# Editing a minibinder for a Fusobacterium thioesterase family protein

The target is a thioesterase family protein from Fusobacterium.

Target sequence: MKDGLKEGMKLTHTKIVGSEETAAKIASGTLEVYGTPYLVAFMEKTSLDIVAPFLDENESTVGIAMNMKHLRANKVGDEISCESTLVKIEGRKLTFEVKAMYKDIVIGEGVHERFVIDVNKFLSKLN

Starting binder: SKKEEIKGLARSGIITNDEDLIDYSAEMFDAGKLTKEEAYEVAKVIDKEFNTDEATKFWNDKLN

All structures and binding effects here are computed, not measured.

## Round 1: Glu5Pro + Ile14Glu + Glu19Val + Tyr24Pro

These edits are predicted to weaken binding severely. In the parent, binder Glu5 and Glu19 form salt bridges with target Lys93 and Lys121, Ile14 touches target Ile64, and Tyr24 lies against target Arg92, Lys93 and Phe115. The variant cannot be placed reliably. Prolines in two helices may damage the fold, though no edit is isolated.

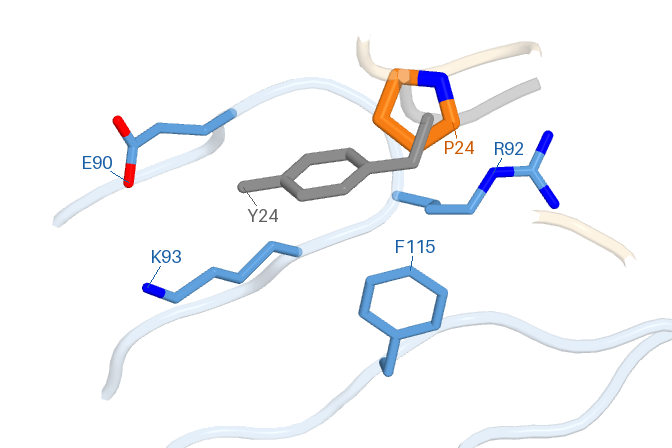
Tyr24Pro, overlaid on the parent's pose near Arg92, Lys93 and Phe115, with the old side chain gray, the new one orange and target residues blue. In every panel, a dashed line is a polar contact in that particular model; a bond that most other predictions lack is treated as absent in the text.

## Round 2: Glu5Tyr + Ile14Leu + Thr16Leu + Glu27Ser

Predicted binding is greatly reduced, and the pose becomes uncertain. The parent's loop residue Thr16 hydrogen-bonds to the backbone of target Phe122 and touches target Leu126. Its Glu27, in helix 2, engages both the charge and backbone of target Arg92. Leucine lacks threonine's hydroxyl and serine lacks glutamate's reach, so either could contribute.

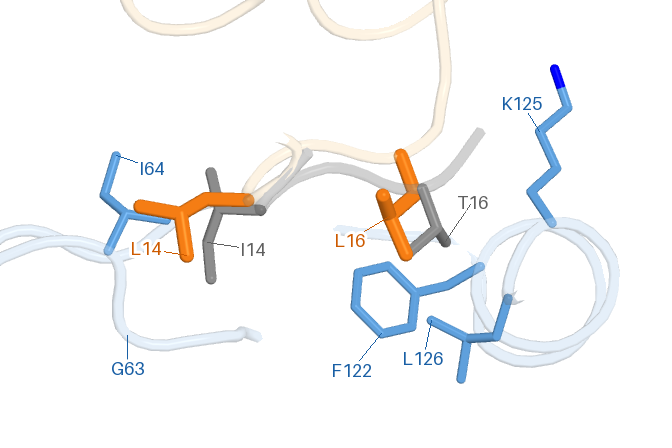
Thr16Leu and Ile14Leu near target Ile64, Phe122 and Leu126.

## Round 3: Glu5Asp

Glu5Asp is expected to hurt. This helix 1 residue keeps its salt bridge to target Lys93 but no longer rests against it. Glutamate's extra methylene probably supplies packing that charge alone cannot replace.

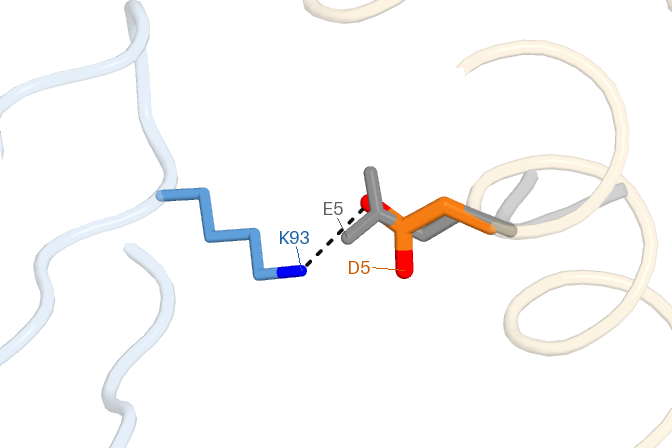
Glu5Asp beside target Lys93.

## Round 4: Asp23Leu

With Asp23Leu, predicted binding is improved, and this design becomes the parent. The helix 2 position gives up a salt bridge to target Arg92 while staying in contact with it. Leucine may suit arginine's hydrocarbon stem, and it favors helices more than aspartate does. Binder Asp20 and Glu27 still pair with the charge.

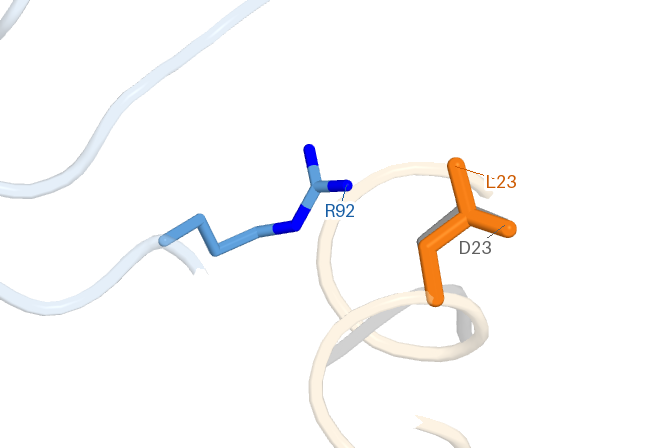
Asp23Leu beside target Arg92.

## Round 5: Met28His

Met28His is expected to give a much weaker binder. Methionine in helix 2 leans on target Glu90, while the histidine variant has no dependable pose. A rigid polar ring may fit poorly where a flexible, greasy chain sat.

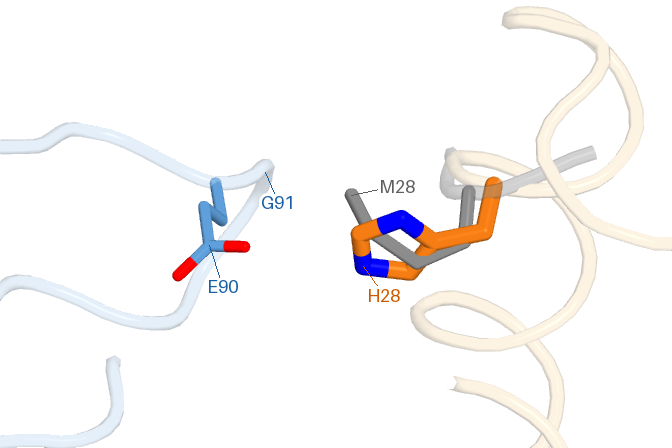
Met28His near target Glu90 and Gly91.

## Round 6: Glu5Asp + Leu23Asp + Asn51Gly + Leu63Phe

This combination is predicted to weaken binding sharply. Binder Asp5 and Asp23 form salt bridges with target Lys93 and Arg92 but lose the packing of the residues they replace. Both changes look unfavorable from earlier rounds. Binder positions 51 and 63 make no consistent target contact, so any effect there is presumably indirect.

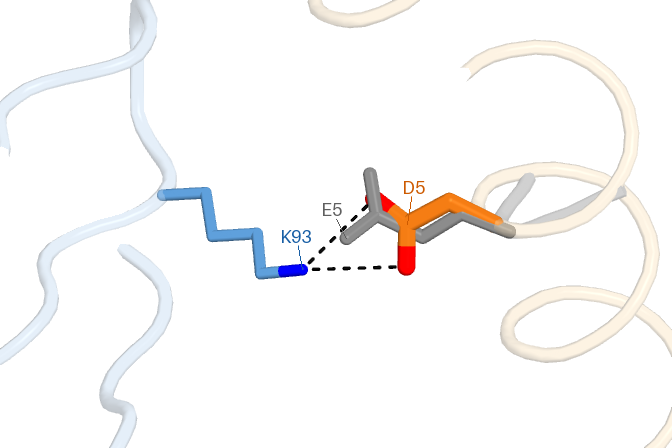
Glu5Asp next to target Lys93.

## Round 7: Asn17Ile + Leu23Asp + Asn51Gly + Leu63Phe

Predicted binding falls steeply. In the binder's loop, Asn17 touches target Lys121, and isoleucine extends that to target Phe122 and Lys125. However, binder Leu9 shifts from target Phe115 to Ile64, Asp20 leaves target Ile117, and Glu5 approaches the like-charged target Glu113. Position 23 again trades packing for a salt bridge. The local gain may come with a poorer overall fit.

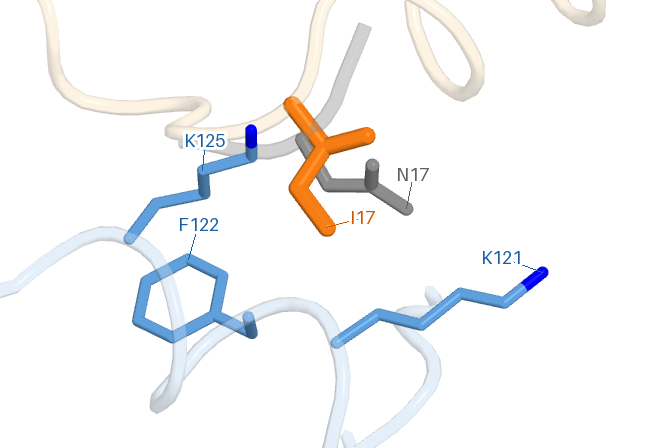
Asn17Ile with target Lys121, Phe122 and Lys125.

## Round 8: Glu5Asn + Ile14Leu + Glu27Ser + Lys33Arg

The set is expected to hurt badly, leaving no trustworthy pose. It removes the binder charges facing target Lys93 and, at position 27, target Arg92. It also reshapes the residues meeting target Ile64 and Glu90. Ile14Leu and Glu27Ser appeared in round 2 as well, but neither is tested alone.

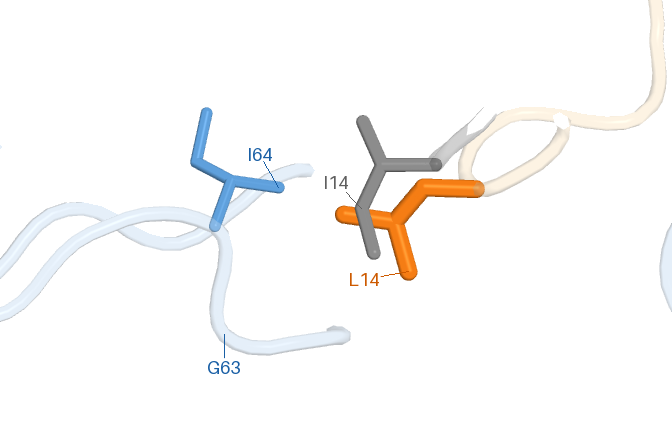
Ile14Leu near target Gly63 and Ile64.

## Round 9: Lys2Tyr

Lys2Tyr is predicted to weaken binding. The helix 1 lysine forms a salt bridge with target Glu90, despite sitting near the positive target Lys93. Tyrosine instead touches and hydrogen-bonds to Glu90, while binder Glu5 moves close to target Glu113. The charge pair seems worth more than its neutral replacement.

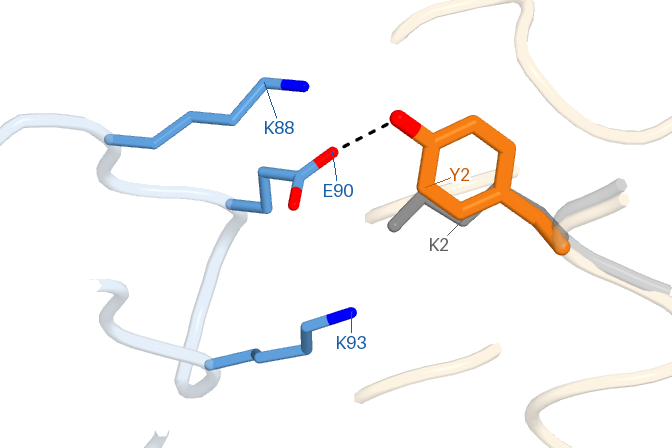
Lys2Tyr among target Lys88, Glu90 and Lys93.

## Round 10: Ile15Ala

Ile15Ala greatly reduces predicted binding. The loop isoleucine sits against target Phe115, and with alanine the binder's placement becomes unclear. A lone methyl group probably leaves this hydrophobic surface poorly covered.

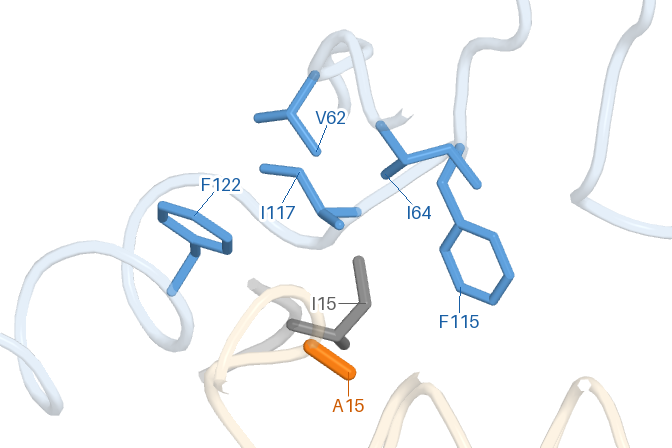
Ile15Ala, overlaid on the parent's pose, near target Val62, Ile64, Phe115, Ile117 and Phe122.

## Round 11: Ile15Phe

Ile15Phe is also expected to be a far weaker binder. The ring still meets target Phe115, but binder Leu9 loses that contact, and binder Asn17 slides from target Lys121 to Lys125. Together with the alanine result, this suggests that the site needs a particular size and shape of hydrophobic group.

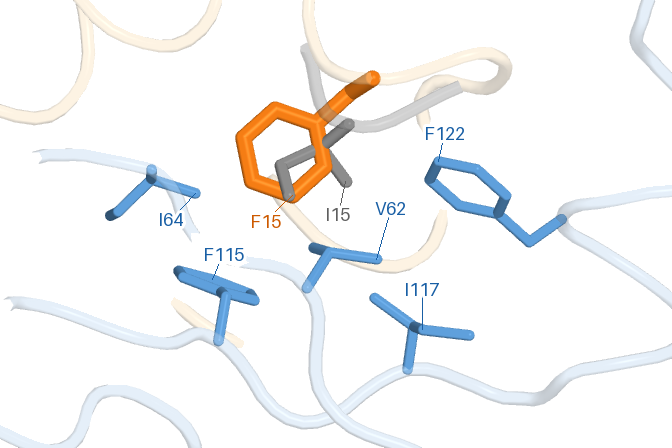
Ile15Phe near target Val62, Ile64, Phe115, Ile117 and Phe122.

## Round 12: Lys2Leu + Glu5Val + Thr16Asn + Asp20Gly

Predicted binding is much reduced, with no convincing pose. The edits strip away charges that paired with target Glu90, Lys93 and Arg92, and replace the threonine at target Phe122. Glycine may also loosen helix 2. Their separate costs are unknown.

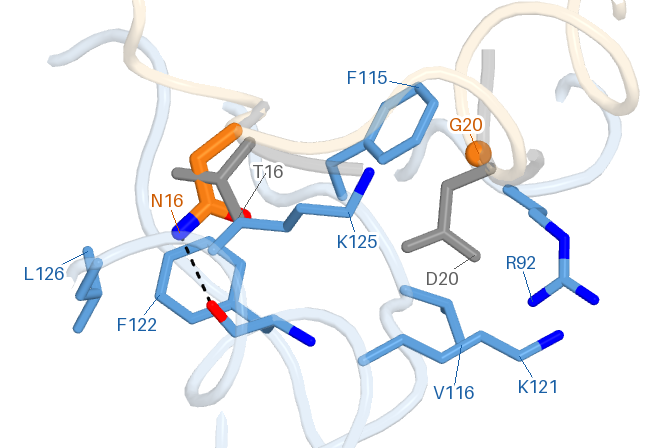
Thr16Asn and Asp20Gly near target Arg92, Phe115, Lys121, Phe122 and Leu126.

## Round 13: Leu21Asn

Leu21Asn is expected to hurt greatly. The helix 2 leucine only grazes target Phe115, yet the variant has no reliable placement. Target contacts do not explain this; the leucine may support the binder's own core.

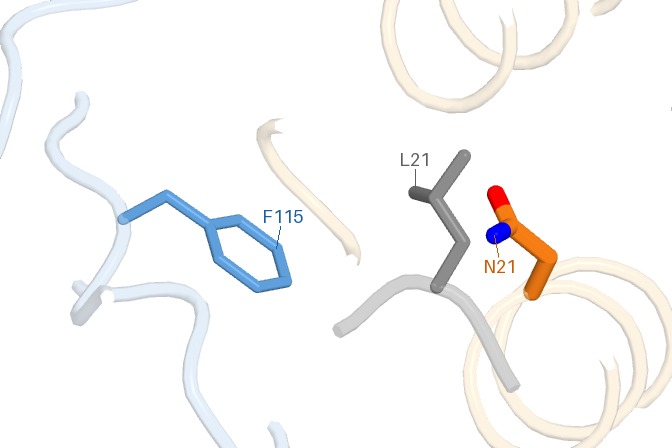
Leu21Asn near target Phe115.

## Round 14: Asp20Glu

Predicted binding is reduced by Asp20Glu. The longer acid keeps the salt bridge to target Arg92 and the contact with target Ile117, and adds a hydrogen bond to the backbone of target Asp118. Elsewhere, binder Leu9 loses target Phe115 and binder Asn17 loses target Lys121, so the new bond may come at the price of a shifted fit.

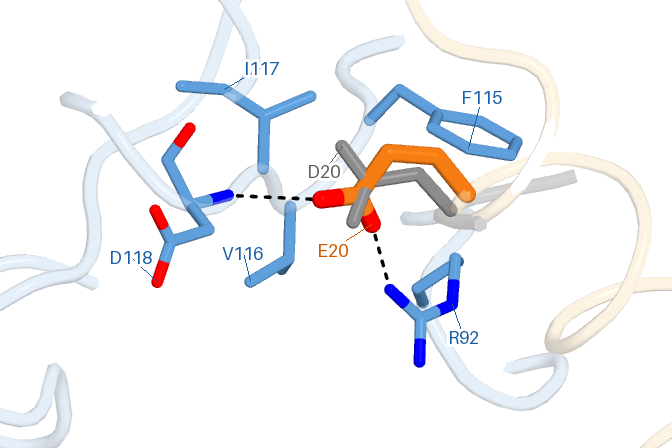
Asp20Glu near target Arg92, Ile117 and Asp118.

## Round 15: Lys2Ile + Glu5Gln + Ile14Met + Ile15Arg

These edits are expected to make a much weaker binder, and its position is unresolved. Helix 1 loses the charges facing target Glu90 and Lys93, and the loop loses the isoleucines at target Ile64 and Phe115. Arginine at the sensitive, hydrophobic position 15 is a plausible but unproven cause.

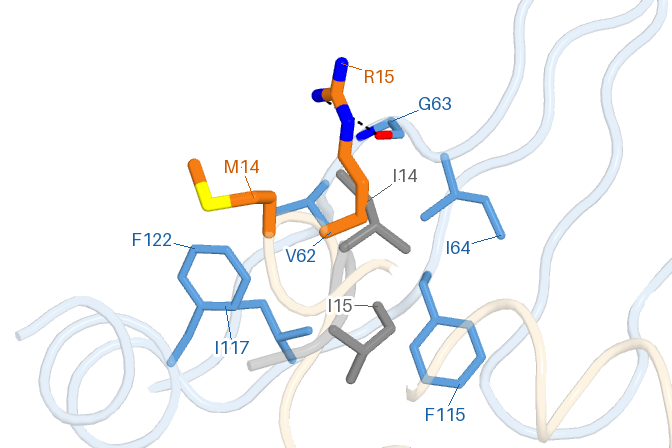
Ile15Arg and Ile14Met near target Val62, Ile64, Phe115 and Phe122.

## Round 16: Glu19Asp + Asp20His + Leu23Asp + Glu27Gln

This set is predicted to strengthen binding and becomes the parent. Binder His20 drops the salt bridge to target Arg92, nestles against target Ile117, Asp118 and Phe122, and hydrogen-bonds to the Asp118 backbone. Binder Gln27 also gives up its salt bridge but retains contact with target Gly91 and a hydrogen bond to the Arg92 backbone. Binder Asp23 now both touches Arg92 and pairs with its charge, while Asp19 maintains the salt bridge to target Lys121.

Nearby, binder Asn17 gains a hydrogen bond to the backbone of target Lys121 and contact with target Lys125. Binder Leu9 loses target Phe115, and Tyr24 loses target Arg92. Asp23 may be more useful once neighboring acids stop competing for that arginine, though the gain cannot be assigned to one edit.

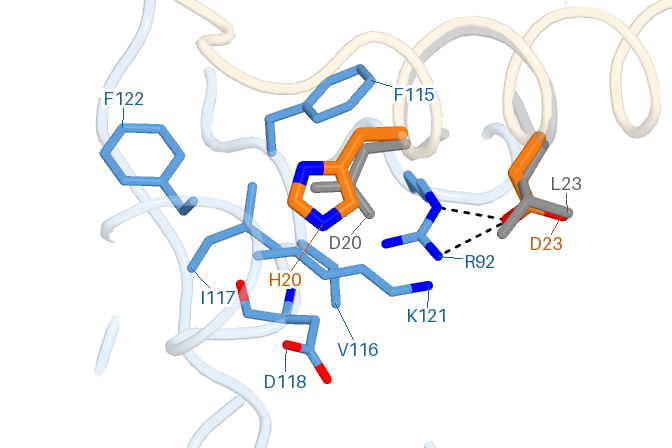
Asp20His and Leu23Asp near target Arg92, Ile117, Asp118 and Phe122.

## Round 17: Lys2Ala + Asn17Asp + His20Asp + Gln27Glu

Predicted binding is greatly reduced, and the pose is no longer dependable. The binder loses its Lys2 salt bridge to target Glu90, the amide at target Lys121 and the ring at target Phe122. Asp20 and Glu27 were tolerated in the starting design, so their return alone is unlikely to explain the lost pose.

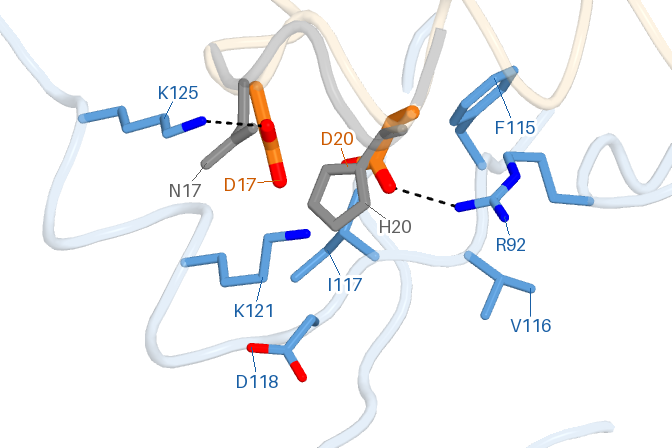
His20Asp and Asn17Asp near target Arg92, Ile117, Asp118, Lys121 and Lys125.

## What this target wants

The best design comes from round 16 and is expected to be a far stronger binder than the start. It carries Glu19Asp + Asp20His + Glu27Gln, with position 23 back to aspartate.

Final binder: SKKEEIKGLARSGIITNDDHLIDYSAQMFDAGKLTKEEAYEVAKVIDKEFNTDEATKFWNDKLN

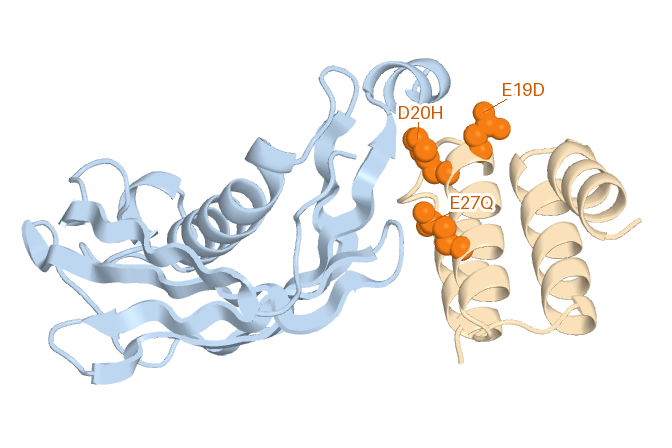
The final complex, with the target pale blue, the binder pale orange and side chains that differ from the start as orange spheres.

The predictions favor a closely fitted hydrophobic center: binder Ile15 and Tyr24 on target Phe115, Ile14 on target Ile64, and Leu21 retained beside them. Around target Asp118, Lys121 and Phe122, they favor side chains that both pack and hydrogen-bond to backbone, as binder Thr16, Asn17 and His20 do, with an acid at 19 for Lys121.

For target Arg92, the preferred arrangement is binder Asp23 with neutral His20 and Gln27, although leucine does better at 23 when those neighbors are acidic. Target Glu90 is served by binder Lys2, Lys33 and the flexible Met28, and target Lys93 by the full-length Glu5.

The predictions argue against shrinking or enlarging Ile15, the polar swaps Leu21Asn and Met28His, shortening Glu5, lengthening the acid at 20, and trading Lys2 for tyrosine. Support for the other positions is less direct, resting on modelled contacts and combined edits.